The surface covered by this minibinder was the exposed edge of a β-sheet and the loops around it, on a urease accessory protein from Microbacteriaceae.

Target sequence: MAVRAGDPRAHVDLVVGSLAPRLVSRTSNSAHVAVSAAGMLLLGGDVVHVEVDVGPDSTLELEDVGGTVAYPATGAASRWTLDARVGSGGTLLWRALPLVVAEGARVERRTELGLDTGARAVIRETIVLGRQGESGGTLTSQVSIADADGPVLFETLEVDGSAPEPGVLGPARVLDAVVAVGFRPGAEPGAMQLDQPGAVARHLGDQTHESRLDDVWARWSTGARSLGGVVAPAPASGGSPPREVEARSIE

Starting binder: SKKFKSVEDAVDYLTKKYGPFEYSLAPSKDYRTYFIVMYTAEGIVRFAAELKGGYAWLSFKGES

Predicted complex (target, then binder):
Amino acid sequence: MAVRAGDPRAHVDLVVGSLAPRLVSRTSNSAHVAVSAAGMLLLGGDVVHVEVDVGPDSTLELEDVGGTVAYPATGAASRWTLDARVGSGGTLLWRALPLVVAEGARVERRTELGLDTGARAVIRETIVLGRQGESGGTLTSQVSIADADGPVLFETLEVDGSAPEPGVLGPARVLDAVVAVGFRPGAEPGAMQLDQPGAVARHLGDQTHESRLDDVWARWSTGARSLGGVVAPAPASGGSPPREVEARSIE
Amino acid sequence: SKKFKSVEDAVDYLTKKYGPFEYSLAPSKDYRTYFIVMYTAEGIVRFAAELKGGYAWLSFKGES
Repeated sequence: MAVRAGDPRAHVDLVVGSLAPRLVSRTSNSAHVAVSAAGMLLLGGDVVHVEVDVGPDSTLELEDVGGTVAYPATGAASRWTLDARVGSGGTLLWRALPLVVAEGARVERRTELGLDTGARAVIRETIVLGRQGESGGTLTSQVSIADADGPVLFETLEVDGSAPEPGVLGPARVLDAVVAVGFRPGAEPGAMQLDQPGAVARHLGDQTHESRLDDVWARWSTGARSLGGVVAPAPASGGSPPREVEARSIE
Repeated sequence: SKKFKSVEDAVDYLTKKYGPFEYSLAPSKDYRTYFIVMYTAEGIVRFAAELKGGYAWLSFKGES
């Protein structure tokens, strides 16, 4: 899917496939797209590939409103990939609902994000090991983020809910994260600050409602929208992001 | 600090020590240092791998 600024409205290109994208709203330089997945999106050997192109000085908010369950695999692991590019001064806001990795599922998840000069992103990802009353399956997940100057962040995760390693996850079955890149988000206790503009907030626990990361995502995404020139709904509190990335020419 | 041939080798050493579960790798602005964060059940353990002399020099930075 792609978004580019336009007059009077942004141009939005949606491709219907195993995911059902739906335009929620748009302005001259932004779009909010809801993506719905059936509760049986990932079967063994399934491949879901999401491509995102955010145009220069444009904002895309992408929201998963259905959630995803990965079911037991009888062959190759299922694969979920996101390949995103954010054009100069653009903004990507990705809010995923939980990926539930059911007992017997095998999932490979990969996120690749490229930021052009002055681009930014906020990504929310939540993984739940097992449906109610069961152990989870296996998951390998990688996140690679780079900008025009080179690598920004690489993260990897490898878990097996049926054989959890003591001292790594312990009893936790909810793995939750918010990643902000391309700008310095507002301070958040316990968040890992990147030397480059960005931060990572994480939660490990038993239940999704125990996570405070909904509030973090709201604050960091509001900051990113403000830098992108999109007027956010009036929050109860909040400030401008700490700094902006200097604009650069695009060839 | 401990010398490795590359940042990847330093990460491999750390994953053997703390488990392969989860880590983050992020370079400094000048790309001469790679900050490595190991996520463990007991908390976060931080390292830095400084690139100098054709090697990656790994040092401990703290826990939280």

The binder's second strand paired with target residues F154 to E158, while its third strand faced M192, D195 and R202. The binder had 64 residues, so every higher number below belongs to the target. All structures, and all verdicts on whether binding rose, fell or held, were computed rather than measured. Each mutant was compared with its parent, the best design up to that point.

The first substitution was Y31N. Y31, in a binder loop, lay against target residues D149, G150 and P151 and hydrogen-bonded to Q196 and the P151 backbone. Carrying Y31N, the binder was predicted to bind far less readily. No reliable bound structure emerged, but asparagine was probably too small to cover the turn as the ring had.

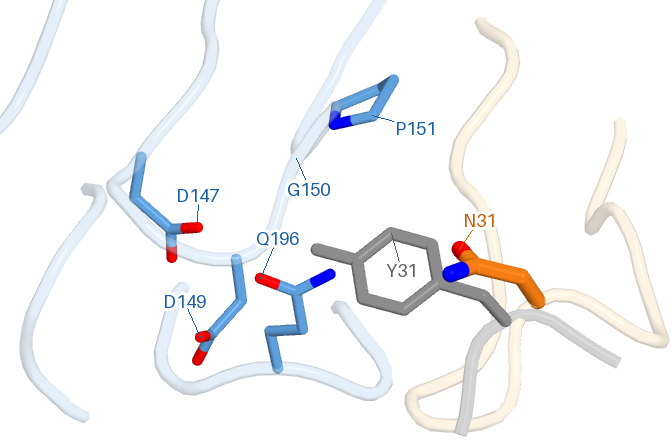
Y31N near target residues D149, G150, P151 and Q196, with the old side chain gray, the new one orange and the target blue. Each close-up shows one of several predicted models, with close polar atoms joined by dashes; the description keeps to bonds found in a majority of the models.

Next came Y23W with A41L. Y23, on the pairing strand, rested on the target's F154 and T156, while loop residue A41 only grazed G167, V168 and G170. With both substitutions, modelled binding came out far stronger, and this mutant became the parent. W23 kept the tyrosine's partners, and L41 settled against V168 and L169. Both plausibly buried more nonpolar surface, though their shares could not be separated.

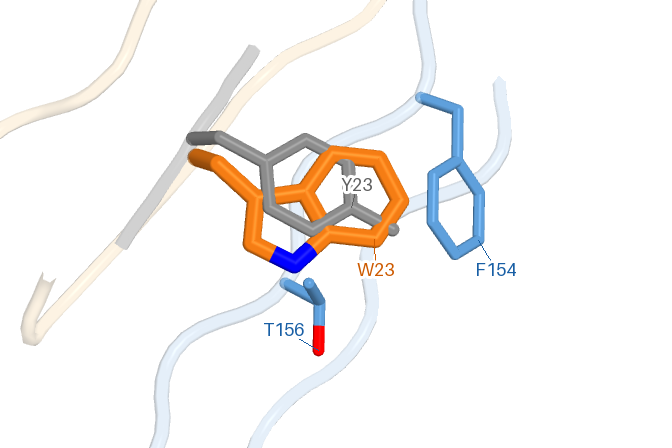
Y23W beside target residues F154 and T156.

L25Y and Y31K changed a strand residue whose backbone bonded to the target's F154, along with the tyrosine over P151. The pair was likely a large setback. Y25 added side-chain contact with F154, and K31 kept the hydrogen bonds but no longer lay against G150 and P151. Hydrogen bonds alone may not replace that ring.

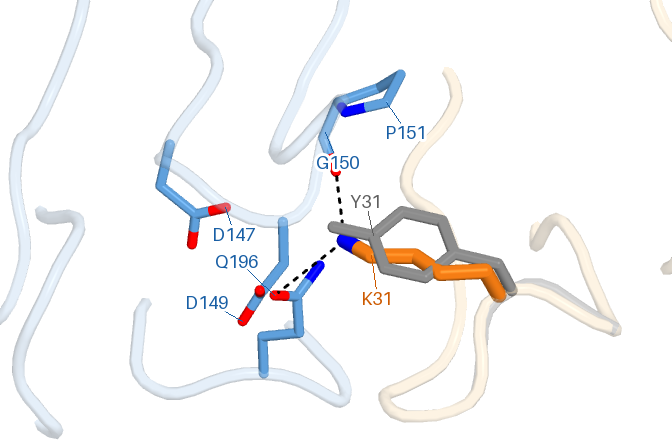
Y31K with target residues D149, G150, P151 and Q196.

L25I altered the same strand position, together with P27L, where proline nestled against the target's P151 and V152. These substitutions were expected to lower affinity sharply. The binder could not be placed with confidence. Losing proline's compact, rigid ring is one possible cause, although isoleucine may have contributed.

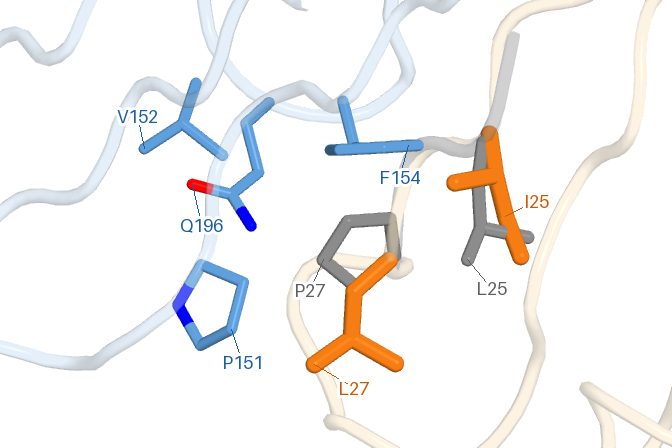
P27L and L25I laid onto the parent's pose, by target residues P151, V152 and F154.

L25R with Y31H revisited the binder's contacts with F154 and the D149 to P151 turn. This variant bound far worse in the prediction. R25 kept the backbone bond and leaned on F154, but H31 touched only P151 and lost the tyrosine's hydrogen bonds. The smaller ring seemed the likelier culprit.

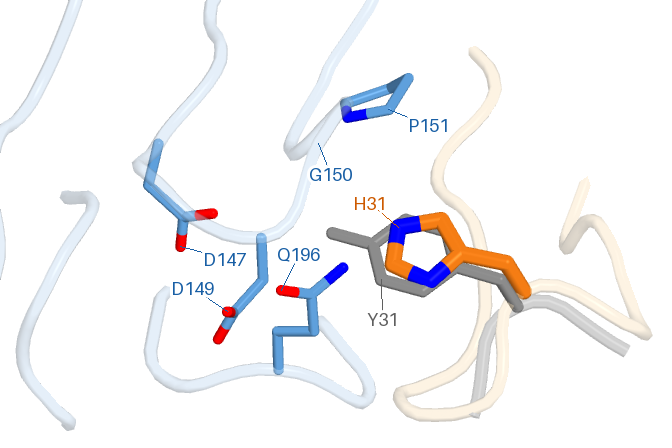
Y31H near target residues D149, P151 and Q196.

V37R was paired with E42Y. V37, on the third strand, touched the target's M192, while loop residue E42 had no lasting contact. So modified, the binder was predicted to engage the target much less readily. There was no dependable complex to inspect, but a long, charged arginine may have fitted poorly against methionine.

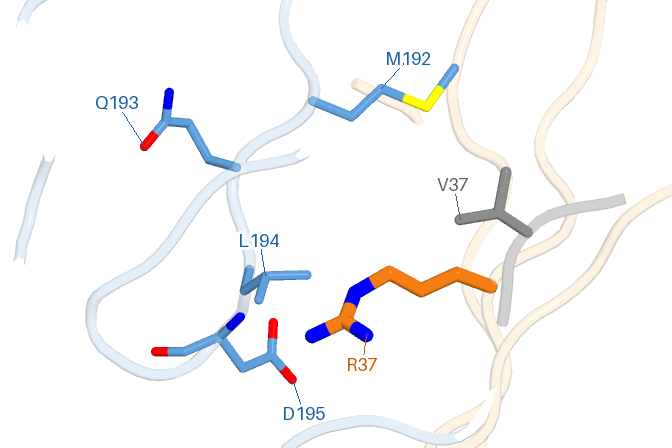
V37R with target residues M192, L194 and D195.

L41P and G43K shared a binder loop, where L41 touched the target's V168 and L169 and G43 had no steady partner. With these two, computed binding came out far weaker than for the parent. The bound arrangement was uncertain. Either adding proline or removing glycine could have strained the loop by restricting its backbone.

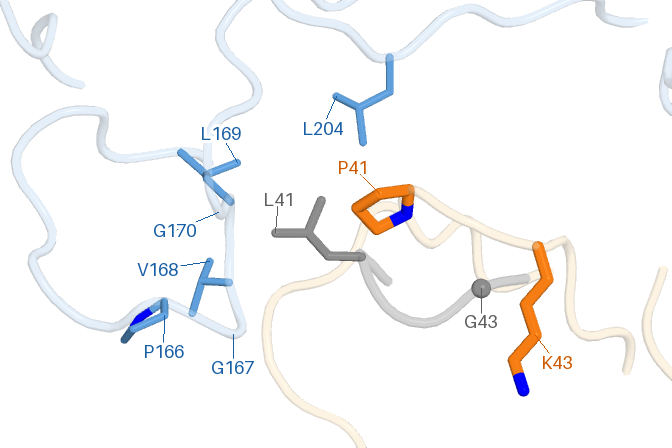
L41P and G43K laid onto the parent's pose, near target residues G167 to G170.

G43K was then combined with G19R, at another loop glycine without steady target contact. The combination was likely an improvement, and both were carried forward. Neither new side chain held on to the target, so the contacts did not explain the gain. The result did suggest that proline had been the trouble in the previous mutant.

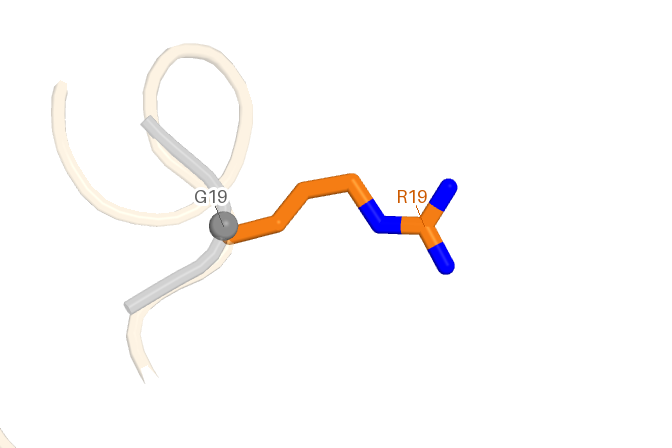
G19R, with no target residue close enough to draw.

E22V and Y39P changed neighbors of the target's R202. E22 formed a salt bridge with it, touched L157 and sat near the like-charged E155, while Y39 hydrogen-bonded to it from the third strand. Together the substitutions were expected to lower affinity greatly. V22 contacted E155, L157 and R202, and P39 still touched R202, but the polar links to it were gone. Proline, lacking a backbone NH, may also have disrupted the binder's sheet.

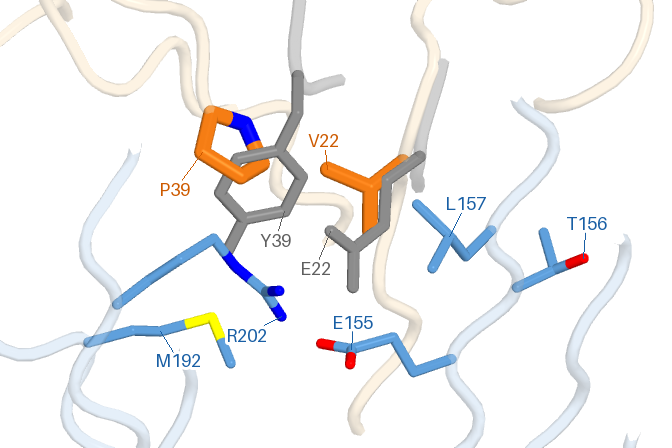
E22V and Y39P with target residues E155, L157 and R202.

E22S replaced the same glutamate, alongside F35I at a third-strand residue lying on the target's D195. This variant was modelled to bind about as well, and the parent stayed. S22 hydrogen-bonded to R202 and the T156 backbone, and I35 reached L194 as well as D195. The binder's K29, Y31 and Y39 lost hydrogen bonds, so gains and losses may have cancelled.

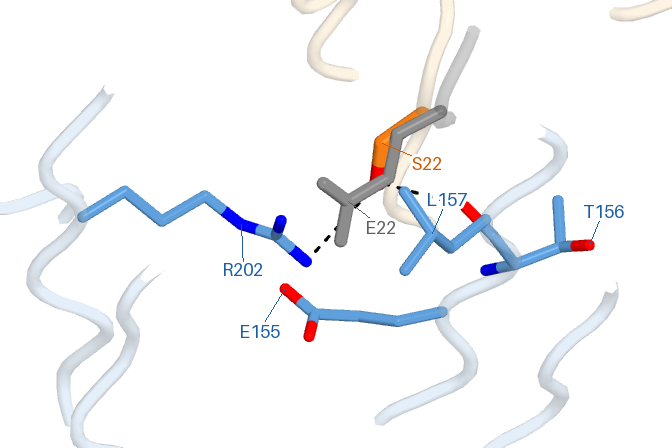
E22S among target residues E155, T156, L157 and R202.

F21R came with E22Q, again at the salt bridge. F21 paired its backbone with the target's E158 and set its ring against L175 and L204. Bearing both changes, the binder was predicted to bind far less readily. R21 kept the pairing and bonded to the L169 backbone but gave up the leucine contacts, while Q22 hydrogen-bonded to R202. Putting a charge into a hydrophobic patch was the more plausible cost.

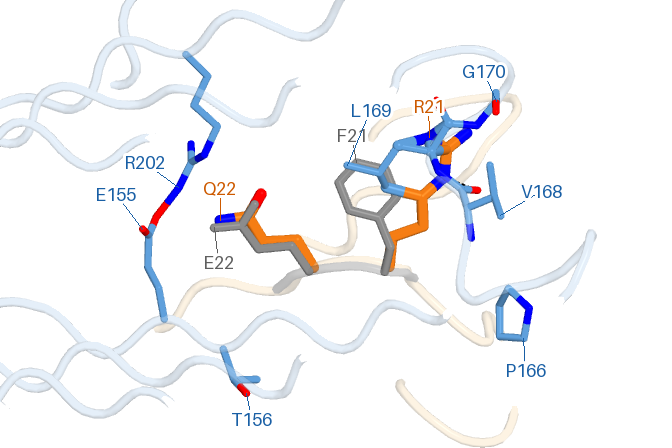
F21R and E22Q near target residues E155, L169 and R202.

E22L changed only the glutamate that sat among the target's E155, L157 and R202. With it, predicted binding came out stronger, making this the new parent. L22 lay against L157 and R202. Nonpolar contact, combined with relief from repulsion by E155, apparently outweighed the salt bridge. Serine, valine and glutamine had also removed the charge, but each came with a second substitution that obscured its effect.

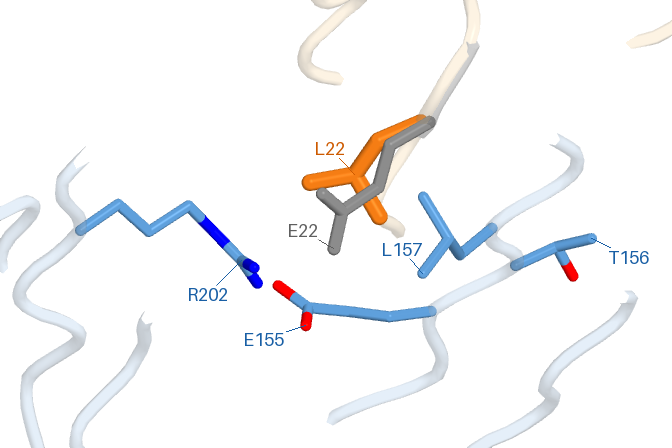
E22L with target residues E155, L157 and R202.

V37Y enlarged the valine touching the target's M192. It was likely a wash and was not kept. Y37 still contacted only M192, so the extra bulk seemed to find nothing more to grip.

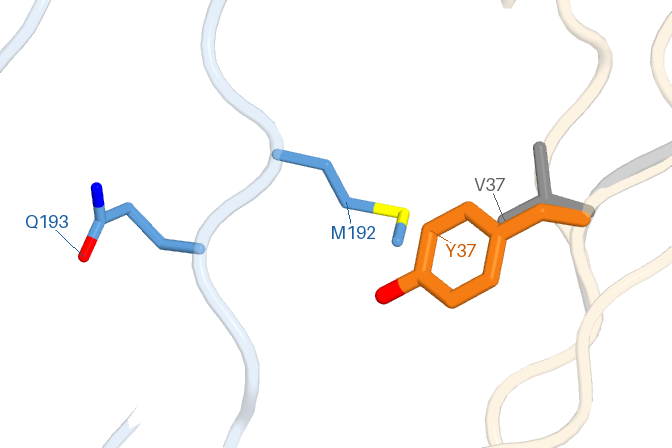
V37Y beside target residues M192 and Q193.

L41T shortened the leucine lying along the target's G167 to G170 loop. It was expected to leave affinity about intact, and leucine stayed. T41 still reached V168 and L169, suggesting that leucine's wider coverage added little.

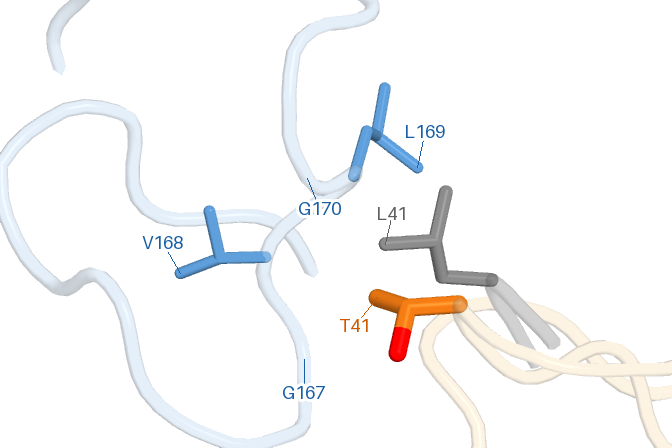
L41T by target residues G167 to G170.

F21W enlarged a ring that, in this parent, sat among the target's V159, L169, L175 and L204. The variant was computed to bind about as well and was not adopted. W21 exchanged V159 for L157 and kept the rest. The patch appeared to accept either aromatic.

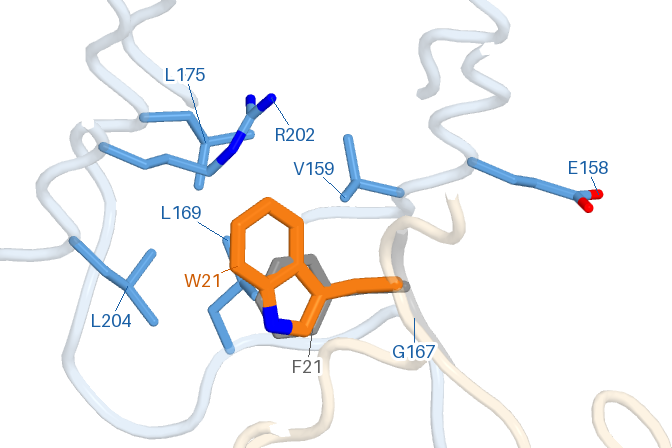
F21W among target residues V159, L169, L175 and L204.

P27W replaced the proline that touched the target's P151 and V152 and bonded through its backbone to Q196. The binder was now predicted to bind much less readily. No trustworthy complex resulted, as with the mutant containing P27L. The position probably needed proline's small size, its fixed backbone, or both.

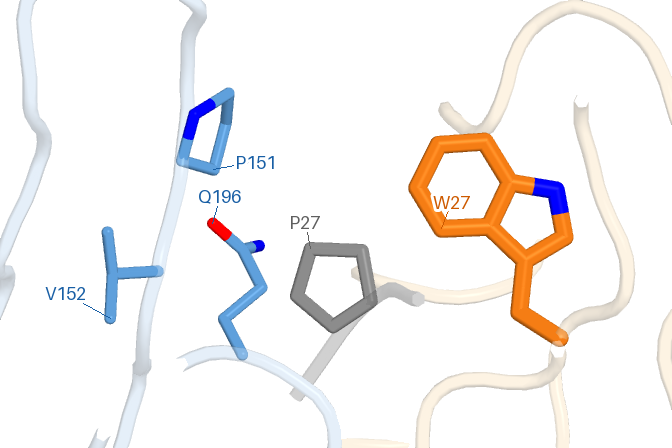
P27W laid onto the parent's pose, near target residues P151, V152 and Q196.

S24L and L41G changed a strand serine resting on the target's E155 and the leucine along G167 to G170. With both, modelled binding came out about equal to the parent, which was retained. L24 added contact with L153 and M192, while G41 only brushed V168. A gain may have offset a loss, or neither mattered much.

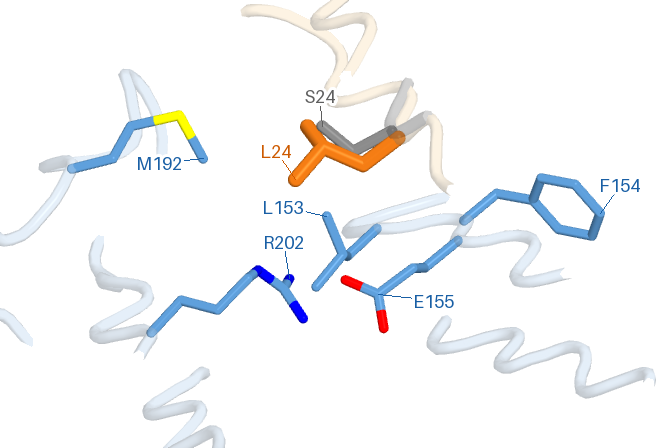
S24L with target residues L153, E155 and M192.

S24T and L41A varied those same contacts with E155 and the target loop. The pair likely made little difference and was not kept. T24 hydrogen-bonded to E155, and A41 traded side-chain contact for a backbone bond to G167. This tolerance at position 41 hinted that W23 supplied much of the earlier large gain, though Y23W was never tested alone.

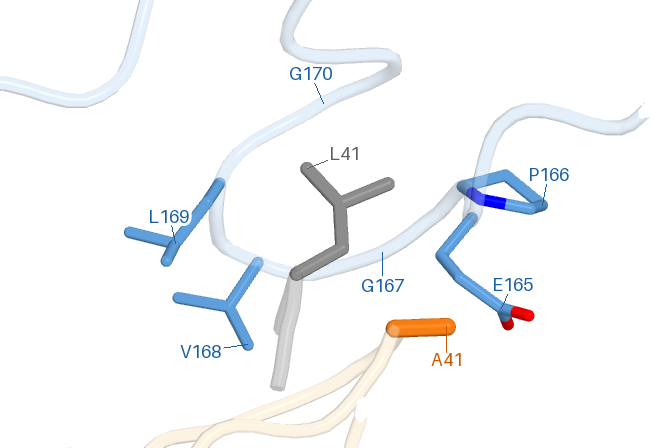
L41A near target residues G167, V168 and L169.

The best design overall was the E22L mutant, which also carried G19R, Y23W, A41L and G43K. Its interface was confidently modelled, and it was predicted to bind far better than the start.

Final binder: SKKFKSVEDAVDYLTKKYRPFLWSLAPSKDYRTYFIVMYTLEKIVRFAAELKGGYAWLSFKGES

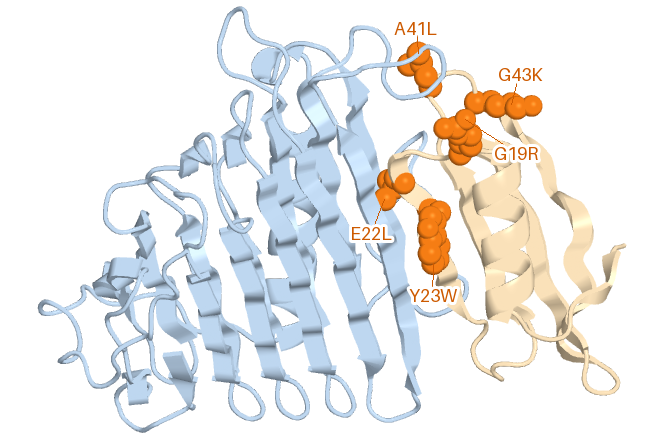
The final complex, with the target pale blue, the binder pale orange and side chains that differ from the start as orange spheres.

Against this target, the predictions favored a binder strand paired with F154, T156 and E158 and carrying mostly nonpolar side chains. That meant an aromatic at binder position 21 for the leucine-rich patch, tryptophan at 23 over F154 and T156, and leucine rather than glutamate at 22, beside the acidic E155. At the target's turn around P151, they favored proline at 27 and tyrosine at 31, which offered both a broad ring and hydrogen bonding.

Positions 24, 37 and 41 were more forgiving, and R19 and K43 helped as a pair for reasons the contacts left open. The predictions argued against shrinking Y31 or putting bulk at 27. Less certainly, since these came in double mutants, they also disfavored arginine at 21 or 37 and proline at 39 or 41.